Nanobody variants against a Streptomyces response regulator

The site on this Streptomyces response regulator transcription factor posed a mixed chemical problem. Its helices and loops placed acidic and basic side chains beside hydrophobic ones, so a binder had to cover nonpolar surface without leaving buried charges short of partners. All structures and outcomes described here were computed, and none came from a binding experiment.

Target sequence: MRELSAREREIAHLVGRGLTNKEIGKELFVSSKTVEQHLSHVYEKLALTNRRELRDHVQRGILTQGN

Starting nanobody (VHH): QVQLQESGGGLVQAGGSLRLSCAASERTRGAEYLGWFRQGPGKEREFAAAILRRIGLAYYADSVKGRFTISRDNDKNTVYLQMNSLKPDDTAVYYCAAMNLDDSSTSFETSDVIYWGQGTQVTVSS

The predicted pose of the binder on its target:
Amino acid sequence: MRELSAREREIAHLVGRGLTNKEIGKELFVSSKTVEQHLSHVYEKLALTNRRELRDHVQRGILTQGN
Amino acid sequence: QVQLQESGGGLVQAGGSLRLSCAASERTRGAEYLGWFRQGPGKEREFAAAILRRIGLAYYADSVKGRFTISRDNDKNTVYLQMNSLKPDDTAVYYCAAMNLDDSSTSFETSDVIYWGQGTQVTVSS
């Protein structure tokens, strides 16, 4: 499976903190649409199906490593 | 003009620790990341660690994971590199770097660097 980009890891991290797409966009100076596009790639790369699975994945500490 | 100023380098025994600091000027605020590259004798400059300034998310080269910790103090516009369990292979000039990445980038490369520091020598003796 392909490695997450730095931007994708940052967005996934903020999903784990419970931020909405709009809040993430404000933090990273991108639109919520851009956040959605990145999340689509994150789901594909991690073989996840939805935001809830990603949030659980991140909160278990799986994505805080530098890979 | 010096936009990044490193400090904290020196000579240390293997197994020891050092803490590097890098003070960033206001002109570097356009760079989203601060971090360190290092260049050992006869080697290319390589990535060591970086931190996303706005949210504090850290990135490490595999060679330093678990031994080095990057942190930031946004009030002082400064980043720190705590280097523990130092090995002779860690001997290098450590350069502070201010960087941006393309949205798809998976790694930090020298081509991503906007500003370099002057470098500080770290020497680890056996």

Numbering runs sequentially along each chain, not by an antibody scheme. In the starting model, binder Tyr33 (CDR1) and Tyr59 (CDR2) hydrogen-bonded to target Glu10, while binder Leu52, Ile55 and Leu57 (CDR2) lay against the helix bearing it. Binder Glu32 and Asp103 formed salt bridges with target Arg7, and CDR3 ran alongside target Ser5 and Ala6. Each variant was made from the incumbent, the best design up to that point, and compared with it.

(1) L57Y greatly increased predicted affinity. In CDR2, Leu57 had rested on target Glu10 and His13, and tyrosine kept these contacts while extending to Arg9. Its broader ring probably covered this polar helix face better. Binder Arg54 also gained a hydrogen bond to the backbone of target Lys26, while binder Asp103 lost its salt bridge. The variant became the incumbent.

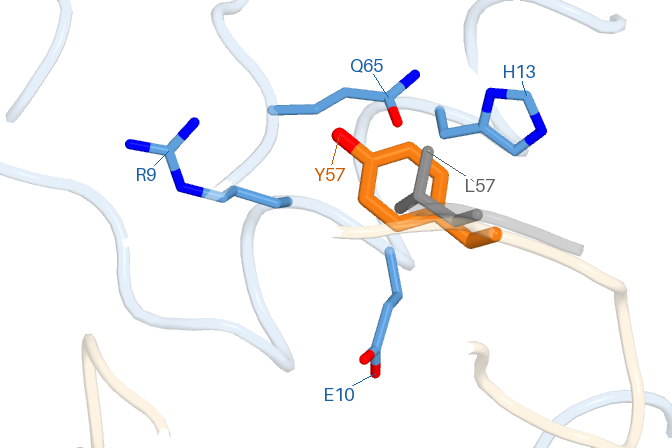
L57Y near target Arg9, Glu10, His13 and Gln65, with the old side chain in gray, the new one in orange and target residues in blue. In every panel, a dashed line is a polar contact in that particular model; the text goes by what most predictions agree on, which may be fewer bonds.

(2) N100D came out far behind in the prediction. Asn100, in CDR3, had made no consistent target contact, yet the aspartate variant could not be placed reliably on the target. The contacts did not explain this, although an added charge might have disturbed the loop.

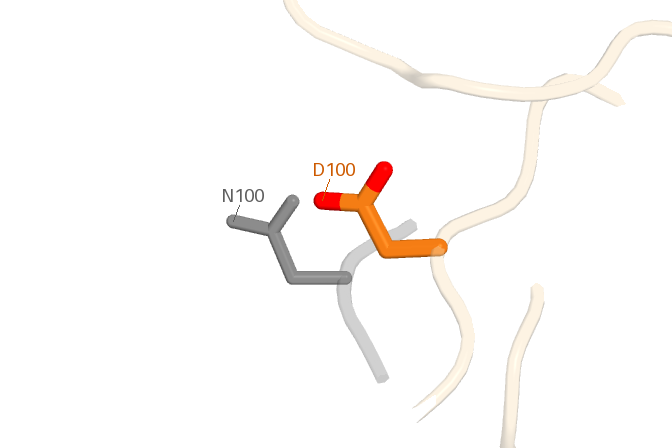
N100D, with no target residue near enough to be drawn.

(3) S105A left predicted affinity essentially unchanged. Both serine and alanine at this CDR3 position formed a backbone-to-backbone hydrogen bond with target Ala6, suggesting that the hydroxyl was dispensable. The incumbent was retained.

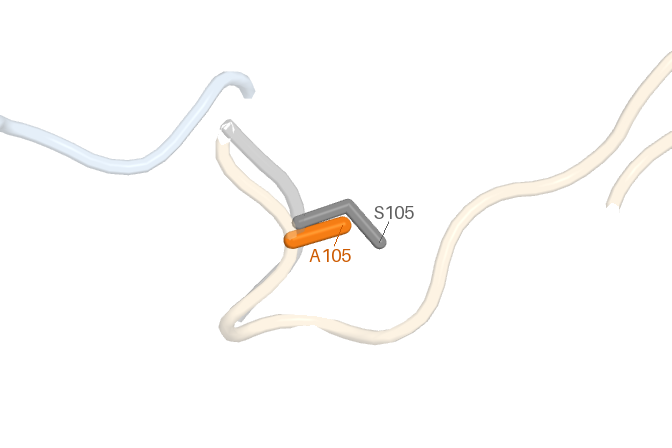
S105A, with no target residue within drawing range.

(4) Y33M+Y59R+D103Y+S104Y was a far poorer predicted binder, and its binding mode was uncertain. The changes removed both tyrosine hydroxyls that had bonded to target Glu10. They also put bulky rings in CDR3, where Asp103 had contacted target Ser5 and His38 and Ser104 had only grazed Ser5. No single change could be assigned the loss.

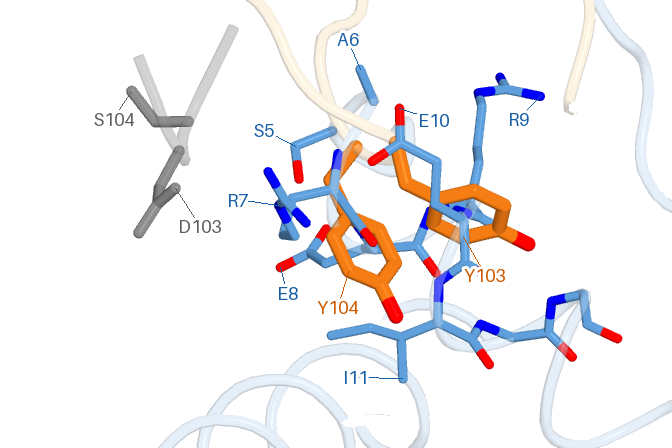
D103Y and S104Y laid onto the earlier design's pose, near target residues Ser5 through His13.

(5) With R54M+Y57W+S105L+T106H, predicted affinity fell sharply. No dependable pose emerged. Methionine could not reproduce the side-chain hydrogen bonding available to Arg54, which had engaged the backbone of target Lys26 and Glu27. Larger residues also replaced Tyr57 on the helix, Ser105 beside target Ala6 and Thr106 against target Glu3, so crowding may have contributed.

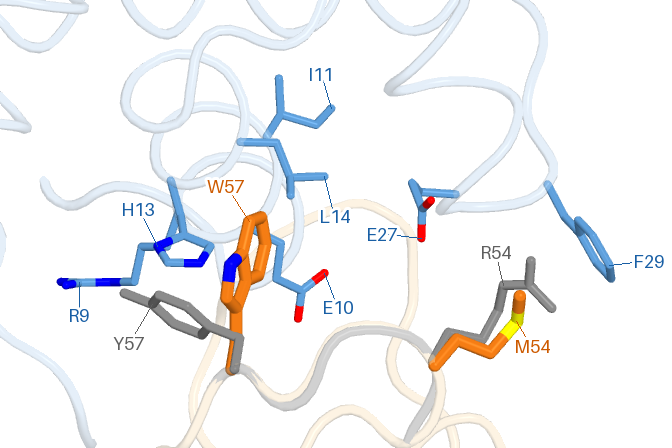
Y57W and R54M superimposed on the earlier pose, with target Arg9, Glu10, His13, Glu27 and Phe29 among the residues drawn.

(6) R54Y+Y59I+D103Q+T106K finished well behind the incumbent in the prediction. The model found no convincing placement. Binder Arg54 had lain against target Glu27 and Phe29, and isoleucine could not replace the hydrogen bonds of Tyr59 to target Glu10 and the Ala6 backbone. These effects were inseparable from those of the CDR3 changes near target His38 and Glu3.

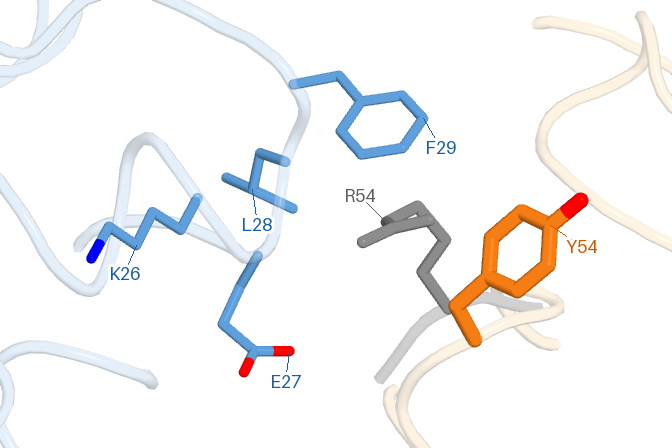
R54Y laid onto the earlier pose beside target Lys26, Glu27, Leu28 and Phe29.

(7) D103L caused a large decrease in predicted affinity. Asp103 had packed against target His38 and made a backbone hydrogen bond to Ser5, whereas the leucine variant had no reliable pose. A carboxylate plausibly suited the neighborhood of target Arg7 and His38 better than a hydrocarbon, even without a salt bridge in the incumbent.

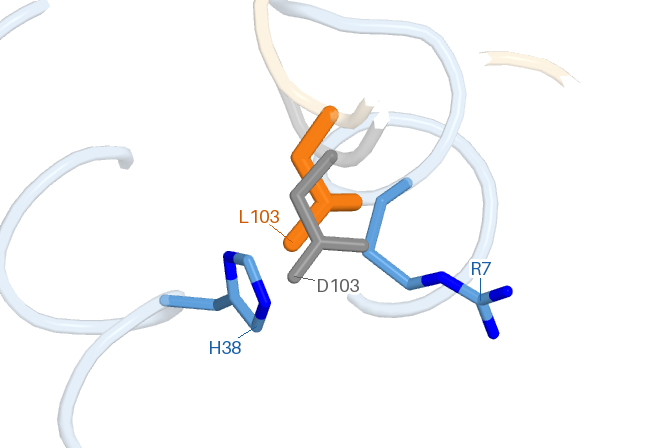
D103L superimposed on the earlier pose, near target Arg7 and His38.

(8) L52N made a better predicted binder. In CDR2, Leu52 had only packed against target Glu10; asparagine, of similar size, kept that contact and added a hydrogen bond. The amide probably helped satisfy a partly buried carboxylate. Binder Ile55 now touched Glu10 too, and binder Asp103 regained its salt bridge. Less favorably, binder Glu32 approached the like-charged Glu10, and binder Arg54 left target Lys26 and Glu27, bonding instead to the Leu28 backbone. The change was carried forward.

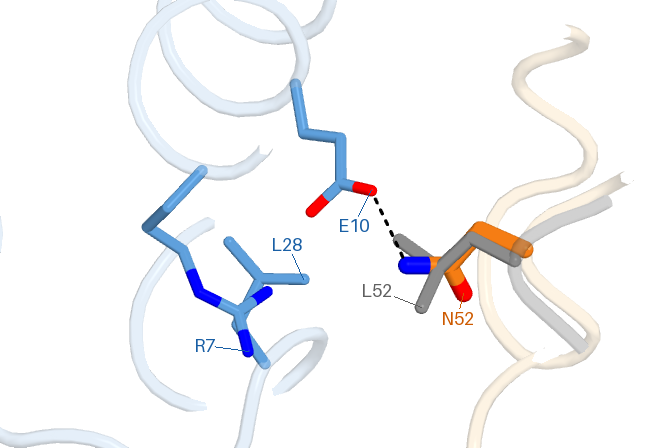
L52N with target Arg7, Glu10 and Leu28.

(9) S105L lowered predicted affinity by a wide margin. The backbone hydrogen bond to target Ala6 survived, and binder Asp103 gained packing against target Arg7, so the contacts offered no explanation. Since alanine had been tolerated, this position appeared to prefer a small side chain.

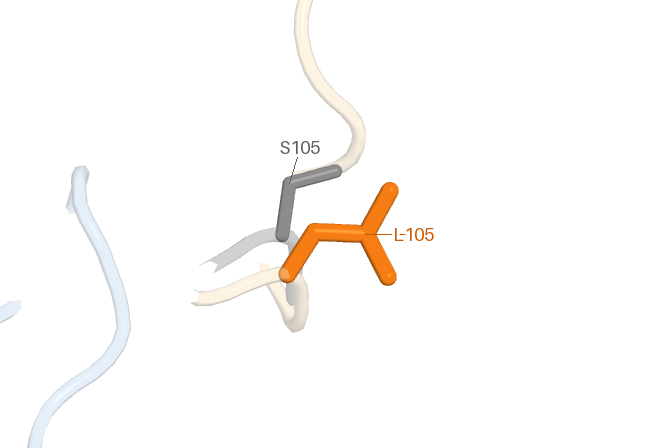
S105L, with no target residue close enough to appear.

(10) I55F gave a much poorer predicted binder. In CDR2, Ile55 had nestled against target Glu10, Leu14 and Leu28, and with phenylalanine the complex was no longer modelled with confidence. The rigid ring may have been too large for this hydrophobic patch.

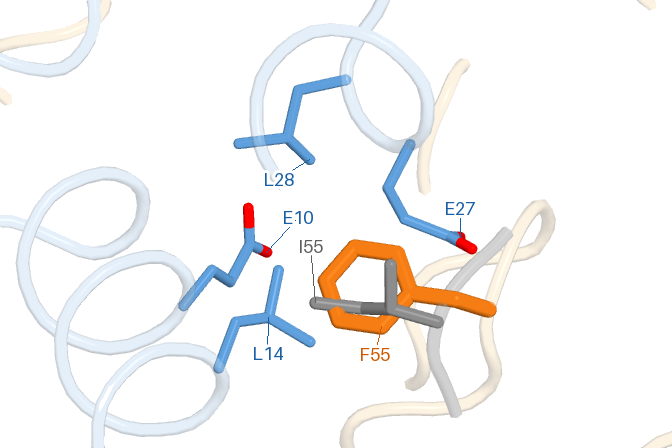
I55F among target Glu10, Leu14, Glu27 and Leu28.

(11) For I55A+Y59F+D103E+S105R, predicted affinity dropped steeply. The pose was again unresolved. Alanine shortened the side chain facing target Leu14 and Leu28, and phenylalanine lacked the hydroxyl directed at target Glu10. Glutamate lengthened the partner of target Arg7, and arginine added bulk beside target Ala6. Any of these could have contributed.

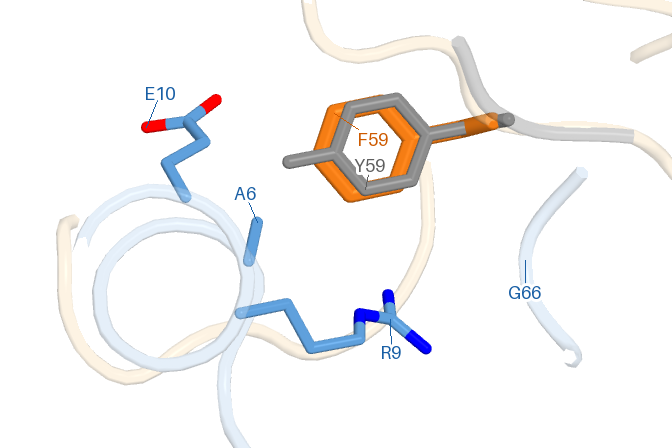
Y59F with target Ala6, Arg9, Glu10 and Gly66.

(12) R54K+Y57F+Y59Q+D103E came out far behind in the prediction. Many contacts nevertheless persisted: Phe57 covered the same residues as tyrosine, Lys54 bonded to the backbone of target Lys26 and Glu27, and Glu103 paired with target Arg7 and hydrogen-bonded to His38. However, Gln59 held the target Ala6 backbone without reaching Glu10, and the bond from binder position 103 to target Ser5 disappeared. Binder Phe108 gained contact with Ala6, while binder Thr106 left target Glu3. The lost hydrogen bonds were plausible causes, though neither was isolated.

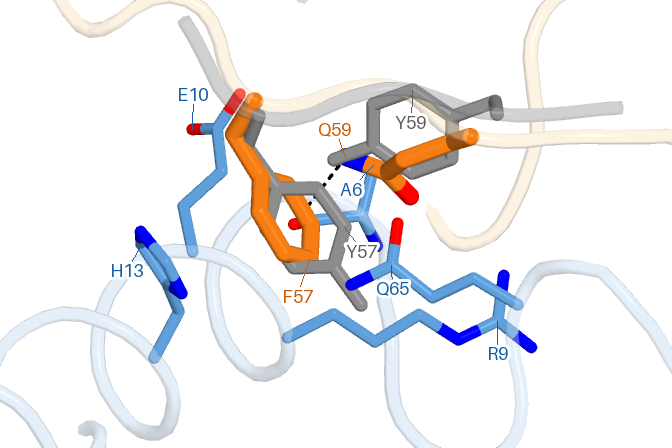
Y57F and Y59Q beside target Ala6, Arg9, Glu10, His13 and Gln65.

(13) I55Q strongly decreased predicted affinity. The variant lacked a trustworthy pose, with a polar amide replacing the hydrocarbon that had met target Leu14 and Leu28. Together with the phenylalanine result, this suggested that the position needed both nonpolar character and a compact shape.

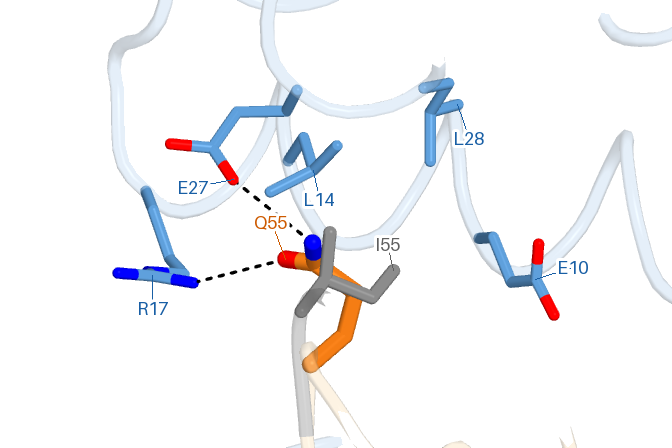
I55Q near target Glu10, Leu14, Arg17, Glu27 and Leu28.

(14) R54K was a poorer predicted binder. Lysine kept the positive charge and the packing on target Phe29 but lost the hydrogen bond to the Leu28 backbone. Arginine's longer reach and broader hydrogen-bonding group probably suited this end of the target helix better.

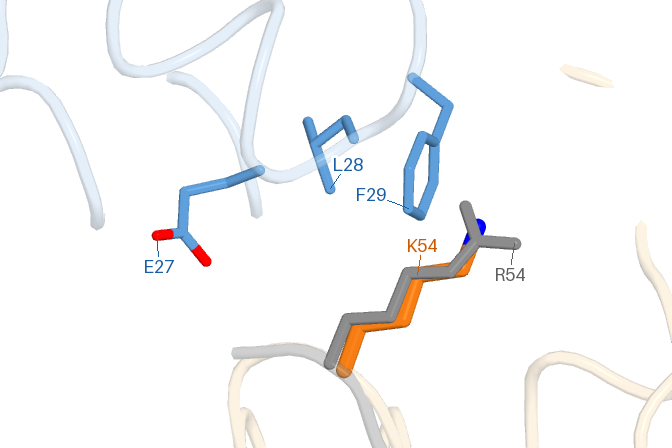
R54K beside target Glu27, Leu28 and Phe29.

(15) Y33W fell far behind in the prediction. In CDR1, Tyr33 had both packed against and hydrogen-bonded to target Glu10, and the tryptophan variant could not be positioned with confidence. The larger indole presumably could not present its donor where the hydroxyl had been.

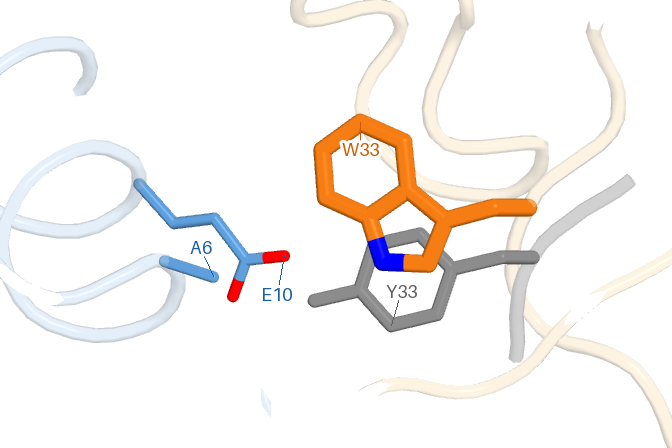
Y33W with target Ala6 and Glu10.

(16) S104D+S105A+S107K+E109K came out ahead in the prediction and became the incumbent. Little changed directly at these CDR3 positions: Asp104 only brushed target Ser5, Ala105 kept the backbone bond to target Ala6, and positions 107 and 109 still made no lasting contact. Binder Asp103 lost its salt bridge to target Arg7. The contacts did not account for the gain; altered loop conformation or charge was possible, but no individual change could be credited.

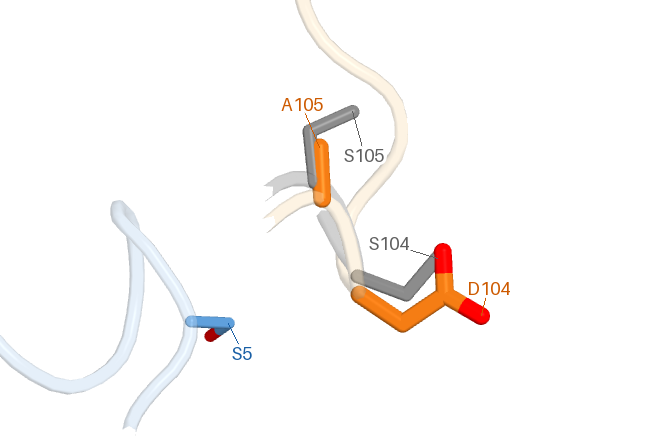
S105A and S104D near target Ser5.

The best design overall carried L52N+L57Y+S104D+S105A+S107K+E109K. It was a far better predicted binder than the starting nanobody, and its interface was modelled with confidence.

Final sequence: QVQLQESGGGLVQAGGSLRLSCAASERTRGAEYLGWFRQGPGKEREFAAAINRRIGYAYYADSVKGRFTISRDNDKNTVYLQMNSLKPDDTAVYYCAAMNLDDDATKFKTSDVIYWGQGTQVTVSS

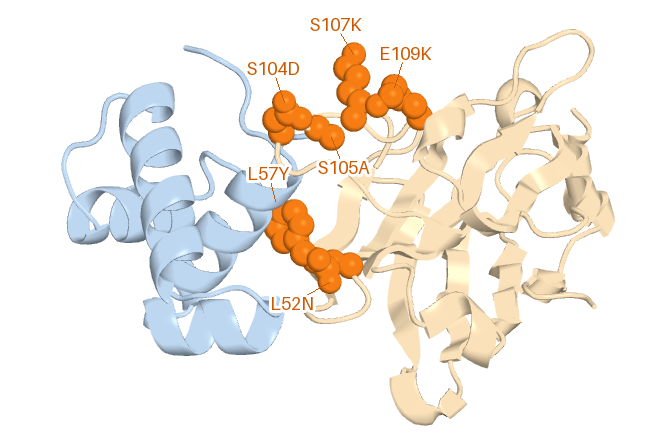
The whole final complex, with the target in pale blue, the binder in pale orange and side chains that differ from the start as orange spheres.

For this target, the predictions favored surrounding Glu10 with neutral hydrogen-bond donors: binder Tyr33, Asn52 and Tyr59, although position 59 was never changed alone. They also favored tyrosine at binder position 57 across target Arg9, Glu10 and His13, a compact aliphatic isoleucine at 55 against target Leu14 and Leu28, and arginine at 54 by target Phe29 and the neighboring backbone. In CDR3, they preferred aspartate at 103 and a small residue at 105, where the backbone bonded to target Ser5 and Ala6. The salt bridge from Asp103 to target Arg7 was absent from two improved variants and appeared dispensable, while that from binder Glu32 remained in the final design. The predictions argued against tryptophan at binder position 33, lysine at 54, an aromatic or polar residue at 55, aspartate at 100, and leucine at 103 or 105.